# Tuning a minibinder against a bacterial Rrf2 regulator

The target was a bacterial transcriptional regulator of the Rrf2 family. Its site combined two helical patches, one near the N-terminus, with neighbouring loops, and offered both basic and nonpolar side chains.

Target sequence: MKVSTKGRYGLRIMVELAVHHGSGPVQVTTIAQNQQLPGKYIHVLVGGLKAAGLVTAVRGPNGGIELAREPRSITPLDVVEALEGRISAADCTLDPALCGRAADCVTRDVWCELAAAMETALRRHTLADLAERIKAGGGAAYVI

The starting minibinder, 69 residues long: DYYKDIIDFLLNYLMEAWEEHPNLTFADANDLLDQIERMQQQFERGRYSDAEIEREVDDFIRRVRAIAQ

Predicted complex (target, then binder):
Amino acid sequence: MKVSTKGRYGLRIMVELAVHHGSGPVQVTTIAQNQQLPGKYIHVLVGGLKAAGLVTAVRGPNGGIELAREPRSITPLDVVEALEGRISAADCTLDPALCGRAADCVTRDVWCELAAAMETALRRHTLADLAERIKAGGGAAYVI
Amino acid sequence: DYYKDIIDFLLNYLMEAWEEHPNLTFADANDLLDQIERMQQQFERGRYSDAEIEREVDDFIRRVRAIAQ
């Protein structure tokens, strides 16, 4: 199982914005250089993040992209759900009354447990926590 | 919308190929992303039939494969 490129790169962008939080907006060209991503793909991801209320675009010569809320209020789950849709709800919404076989009901519980574990992991830290780890490591690499 | 799913597929296909294939440069990726944006606009305007959409998708995939080798 693999998180798509949108979720992986979206989280990298959001963590970089958290690292620069309080220092003004970050230009897309700076994000592209730091994350080694095509600039046009960053525009695609920012579009989704902005639609979800996670970032704002600031116009003008000192403009760029910045977080729409405090980094401590944003989790990786928020980012992944903004770009990928909900992780657990679709897979865990099997109606138990429609379960025709005991094995199907039992195996559904396994997938629901996996989805819950993924949500727990993605909620465990905030973007502030991740930004602090990067700053403590000297800021040398933005690879996640 | 149905076209959103197609565009999401093309975006993910390209970025996975770009990650896996050094022959896809930043310039190639940006050009192909521009192509996807143009396709999205044309699909959303209802400019293409279903058969034309399939051909545009197939042509895009072939272009990516040719560059990636």
């Amino acid at each position: 199982m693999k998180v798509s490129t949108k979720g992986r790169y979206g989280l990298r962008i959001m963590v970089e914005l958290a690292v620069h939080h309080g220092s003004g907006p970050v230009q897309v060209t700076t994000i592209a250089q730091n994350q080694q991503l095509p600039g046009k793909y960053i525009h695609v991801l920012v579009g989704g993040l902005k639609a979800a209320g996670l970032v704002t675009a600031v116009r003008g010569p000192n403009g760029g992209i910045e977080l729409a809320r405090e980094p401590r209020s944003i989790t990786p789950l928020d980012v992944v759900e903004a770009l990928e849709g909900r992780i657990s709800a679709a897979d865990c919404t099997l109606d138990p009354a429609l379960c025709g076989r005991a094995a199907d009901c039992v195996t559904r519980d396994v997938w629901c447990e996996l989805a819950a574990a993924m949500e727990t992991a993605l909620r465990r830290h905030t973007l502030a926590d991740l930004a602090e780890r990067i700053k403590a490591g000297g800021g040398a690499a933005y690879v996640i | 919308d149905y076209y959103k799913d197609i565009i999401d597929f093309l975006l993910n296909y390209l970025m996975e190929a770009w990650e896996e294939h050094p022959n896809l440069t930043f310039a190639d990726a940006n050009d192909l992303l521009d192509q996807i944006e143009r396709m999205q606009q044309q699909f959303e305007r209802g400019r293409y039939s279903d058969a034309e959409i399939e051909r545009e998708v197939d042509d895009f995939i072939r272009r990516v494969r040719a560059i990636a080798q």

All structures and outcomes here were computed, with predictions standing in for laboratory measurements. Each candidate was built from the best design so far, the parent sequence, and compared with it. Replacements always refer to the binder.

## Contacts along the first two helices

When it came to F26W, predicted binding got worse. In the binder's second helix, F26 had rested against target Q36, L37 and P38. Tryptophan kept those contacts and reached A32 too, so the contacts alone did not explain the decline.

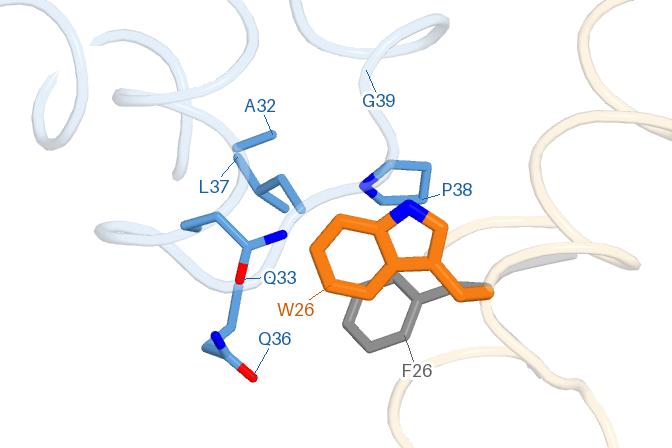
F26W beside target A32, Q36, L37 and P38, with the old side chain gray, the new one orange and target residues blue. In every panel, a dashed line is a polar contact in that particular model; the text follows the consensus of the predictions, so the two can differ.

The E19K variant, modelled with the target, was seemingly a far weaker binder. E19, in the first helix, had formed a salt bridge with target R8 and both hydrogen-bonded to and leaned on Y9. The variant could not be placed reliably, plausibly because lysine brought a positive charge up to the arginine.

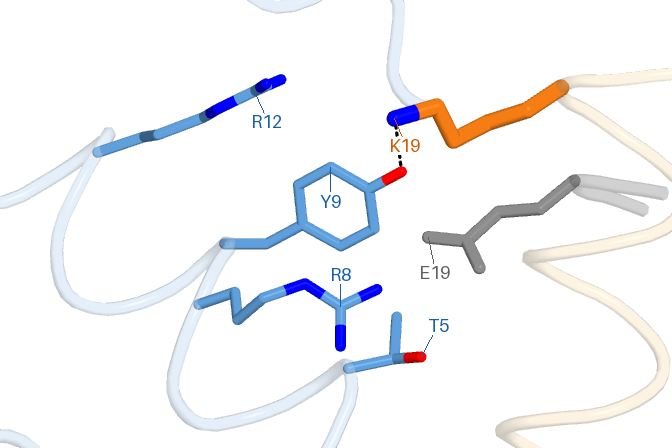
E19K near target R8 and Y9.

After F26M and N30E, the binder was predicted to hold on more tightly than the parent sequence. M26 stayed against target L37 and P38 but let go of Q36 in this model. E30 kept the asparagine's contact with P38, while its backbone hydrogen bond moved from target K40 to G39. Binder L33 also took over from A29 against P38. An acid may suit this spot, where a target helix begins and exposes backbone NH groups, but neither replacement was tested alone. Both were carried forward.

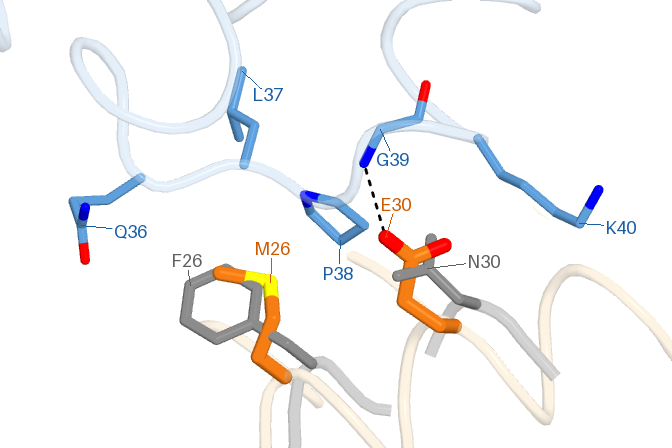
F26M and N30E along target Q36 to K40.

It seemed that E30M, placed in this new parent sequence, was strongly unfavorable to predicted binding. Methionine touched target P38 and K40 but gave up the hydrogen bond to the G39 backbone, and binder N12 lost its bond to the target T5 backbone. Nonpolar contact was apparently a poor substitute for an oxygen that accepts hydrogen bonds.

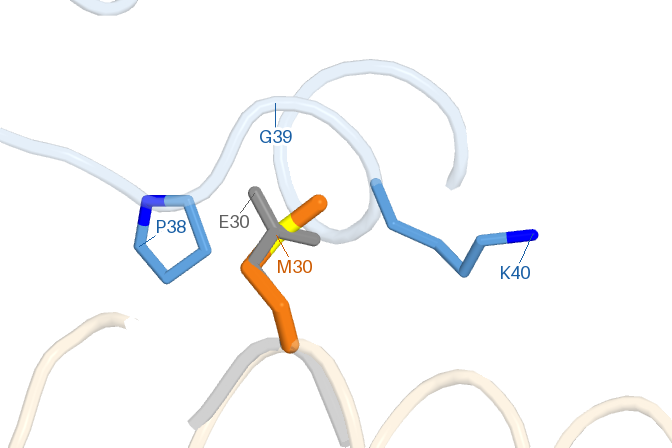
E30M beside target P38, G39 and K40.

As for M15F with E19A, predicted binding got much worse. M15 had nestled among target T5, Y9, P38 and Y41, bridging both patches. A rigid ring might crowd that space, and alanine could not reproduce E19's bonds to target R8 and Y9. With no dependable model of the complex, the two effects could not be separated.

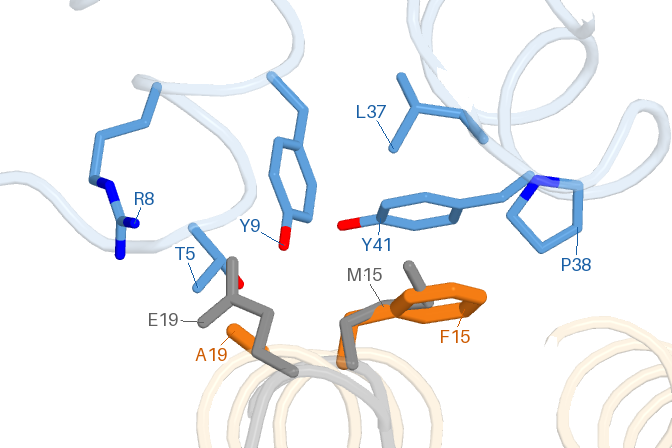
M15F and E19A among target T5, R8, Y9, P38 and Y41.

Modelled in the complex, the W18V variant appeared to bind far more weakly. W18 had covered target L37 and P38 from the first helix, whereas valine made no lasting contact. Though also hydrophobic, it was probably too short to reach the loop.

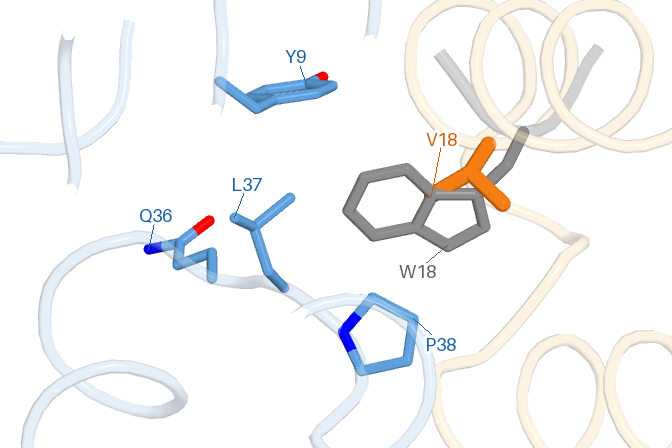
W18V facing target L37 and P38.

After D8N and E30R, the binder's expected grip was much looser than the parent sequence's, and its position on the target was uncertain. D8N removed the charge that had paired with target K6. E30R swapped the group bonding to the target G39 backbone for a positive one near K40. Either could have contributed.

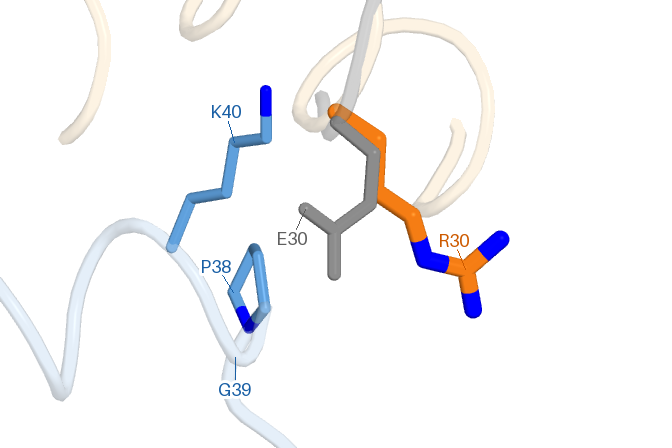
E30R near target P38, G39 and K40.

## The T5 patch and the P38 loop

N12E, in the binder's first helix, looked favorable to predicted binding. Asparagine had hydrogen-bonded to both the backbone and side chain of target T5. Glutamate kept those bonds and also settled against S4 and T5. Its extra length and negative charge probably suited the start of this target helix. E12 joined the parent sequence.

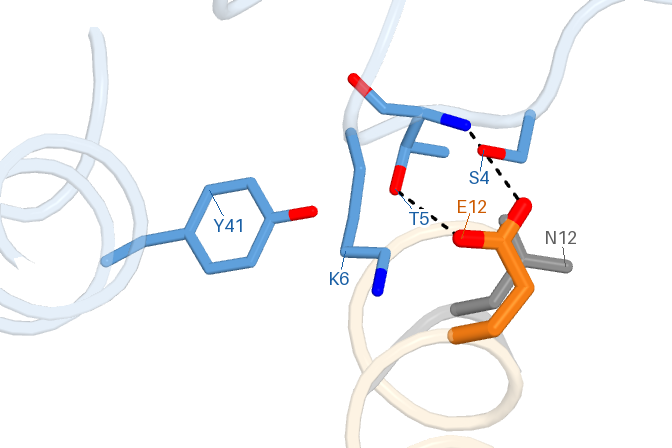
N12E beside target S4, T5 and K6.

With M26K, predicted binding fell sharply. In the current parent sequence, M26 lay against target Q36, L37 and P38. Lysine hydrogen-bonded to the L37 backbone but kept close packing only with P38, which binder M15 no longer touched. The new bond apparently did not repay the loss of nonpolar cover.

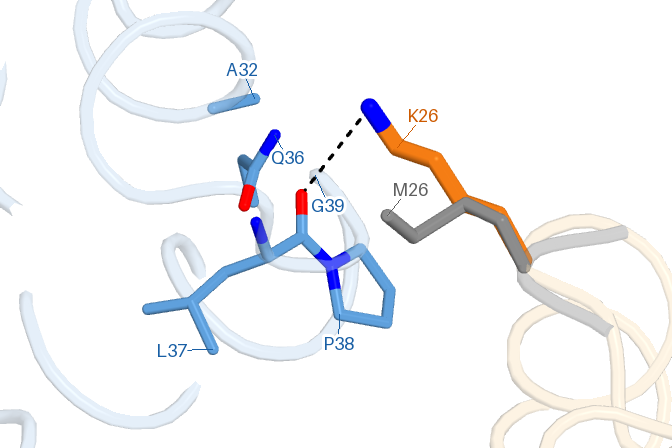
M26K beside target Q36, L37 and P38.

The variant combining E12I, E16M and W18I was seemingly a far weaker binder, and modelling found no convincing placement for it. Isoleucine could not supply E12's hydrogen bonds to target T5 and offered less reach than W18 toward L37 and P38. E16 had only grazed T5. The result echoed W18V, though no single replacement could be blamed.

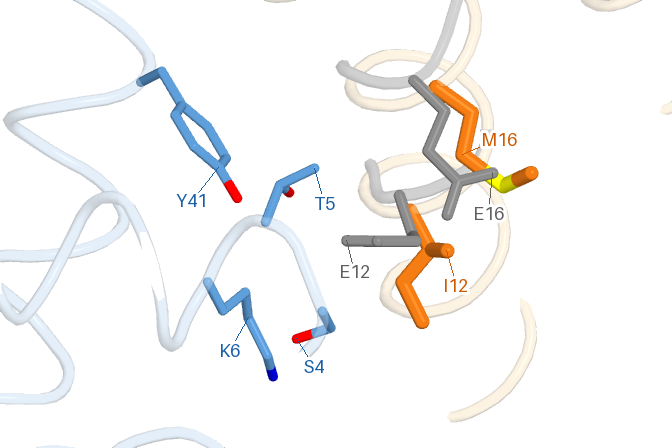
E12I and E16M near target S4, T5 and K6, with the variant laid onto the earlier design's pose.

## The edges of the interface

After A29G and E37M in the second helix, the binder was predicted to hold on more loosely. Position 29 brushed target P38 before and after, while M37 just reached V44, where E37 had lacked a stable partner. Binder E30 gained a salt bridge with target K40, but M15 slipped off P38 and W18 off L37. Glycine may have loosened the helix, although its effect was not isolated.

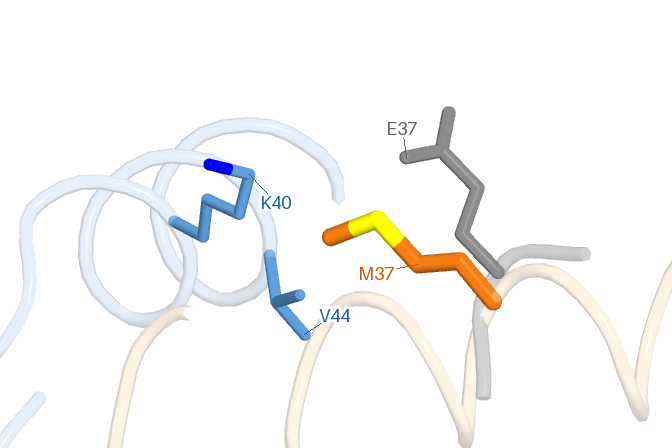
E37M near target K40 and V44.

D8P seemed inconsequential for predicted binding. Proline gave up the salt bridge with target K6 and made no regular contact, while binder M15 gained contact with target Y9. That bridge was apparently dispensable, which made E30R the likelier cause of the earlier D8N and E30R result. The parent sequence kept D8.

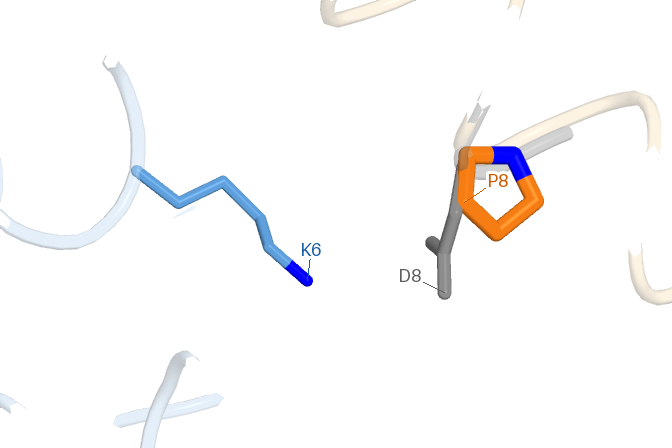
D8P near target K6.

When it came to E16L, E30Y and E37K, predicted binding got far worse, leaving no trustworthy arrangement to inspect. E16 and E37 had made little contact, but E30 had been hydrogen-bonding to the backbone of target G39 and K40. Tyrosine probably could not take over that role, and removing three acids while adding a lysine may also have been costly against a basic site.

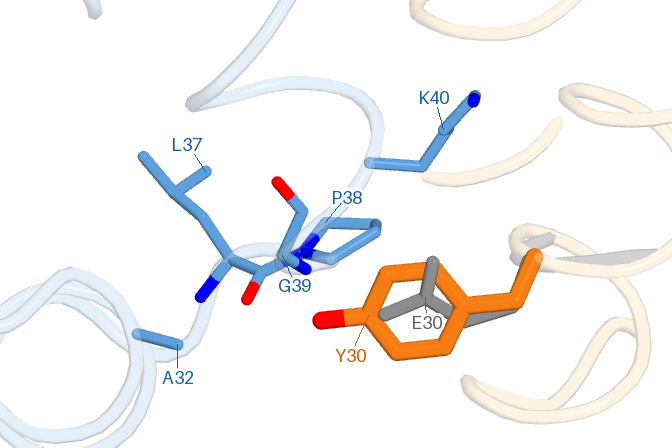
E30Y near target P38, G39 and K40, with the variant laid onto the earlier design's pose.

## The first helix, on and off the interface

The variant carrying D1S, I6A and A17S, modelled with the target, was seemingly a stronger binder. None of these positions, at the N-terminus and in the first helix, consistently touched the target before or after. Binder M15 gained contact with target Y9, and D8 lost its bridge to K6. Similar shifts had accompanied D8P without benefit, so the contacts left the gain unexplained. All three replacements entered the parent sequence.

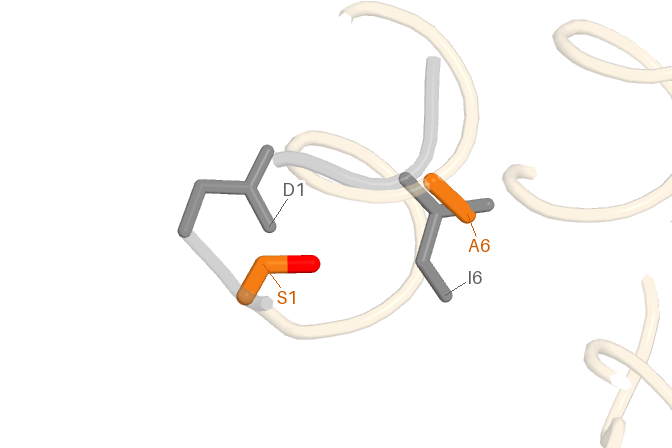
D1S and I6A, with no target residue close enough to be drawn.

After D5E, the binder was expected to hold on about as tightly as the parent sequence. Neither acid engaged the target, so slightly lengthening this side chain presumably mattered little. D5 stayed.

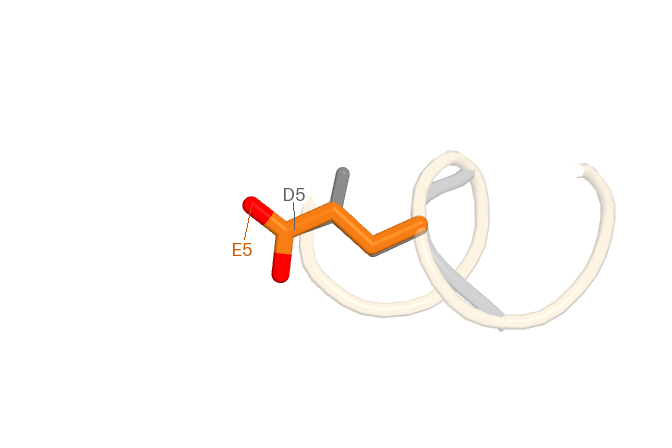
D5E, with no target residue near enough to be shown.

It seemed that E12Q, E19P and L33M together were very unfavorable to predicted binding. Q12 only skimmed target S4 and T5, without glutamate's hydrogen bonds. P19 lost the bonds to target R8 and Y9 and may have distorted the helix. M33 kept contact with target K40 and Y41 but left P38. Binder E30 also came away from K40, and a new hydrogen bond from binder E16 to target T5 evidently did not compensate.

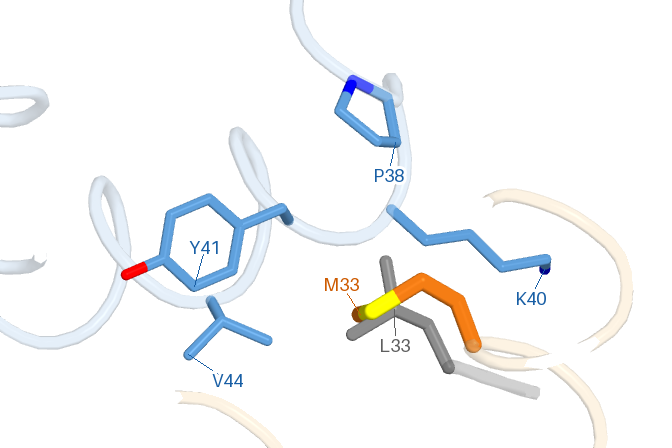
L33M beside target P38, K40, Y41 and V44.

## What this target wants

The best design carried D1S, I6A, N12E, A17S, F26M and N30E. It was predicted to bind far better than the start, with a confidently modelled interface.

Final sequence: SYYKDAIDFLLEYLMESWEEHPNLTMADAEDLLDQIERMQQQFERGRYSDAEIEREVDDFIRRVRAIAQ

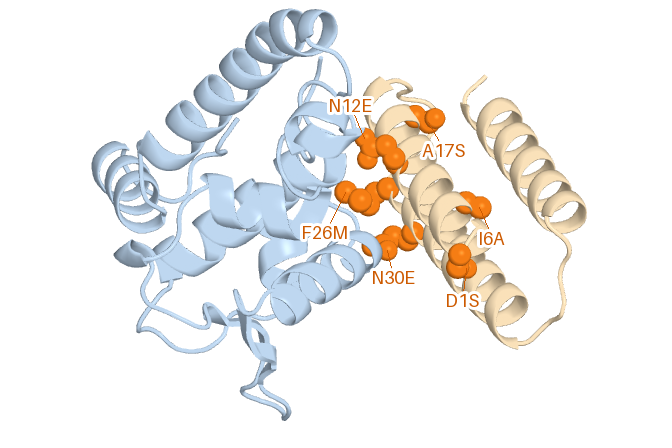
The whole final complex, with the target pale blue, the binder pale orange and side chains that differ from the start as orange spheres.

The predictions favored a nonpolar centre around target P38, flanked by acids. In that centre, binder W18 supplied the reach to cover target L37 and P38, and methionine suited position 26, where lysine fared badly and tryptophan trailed phenylalanine. Binder M15 and L33 met target P38 and Y41, and L11 met V44, though none of these was varied alone.

Among the acids, the predictions favored E12 and E30 for hydrogen bonds at the starts of the target's helices, at T5 and at G39 and K40 respectively, and E19 for target R8 and Y9. The final model added salt bridges from binder E16 to target K2 and from D34 and E37 to K40, whose individual value was untested. Binder positions 5 and 8 tolerated the replacements tried singly.

The models argued against shrinking W18, putting positive charges at binder positions 19, 26 or 30, and trading the hydrogen-bonding glutamates for nonpolar side chains.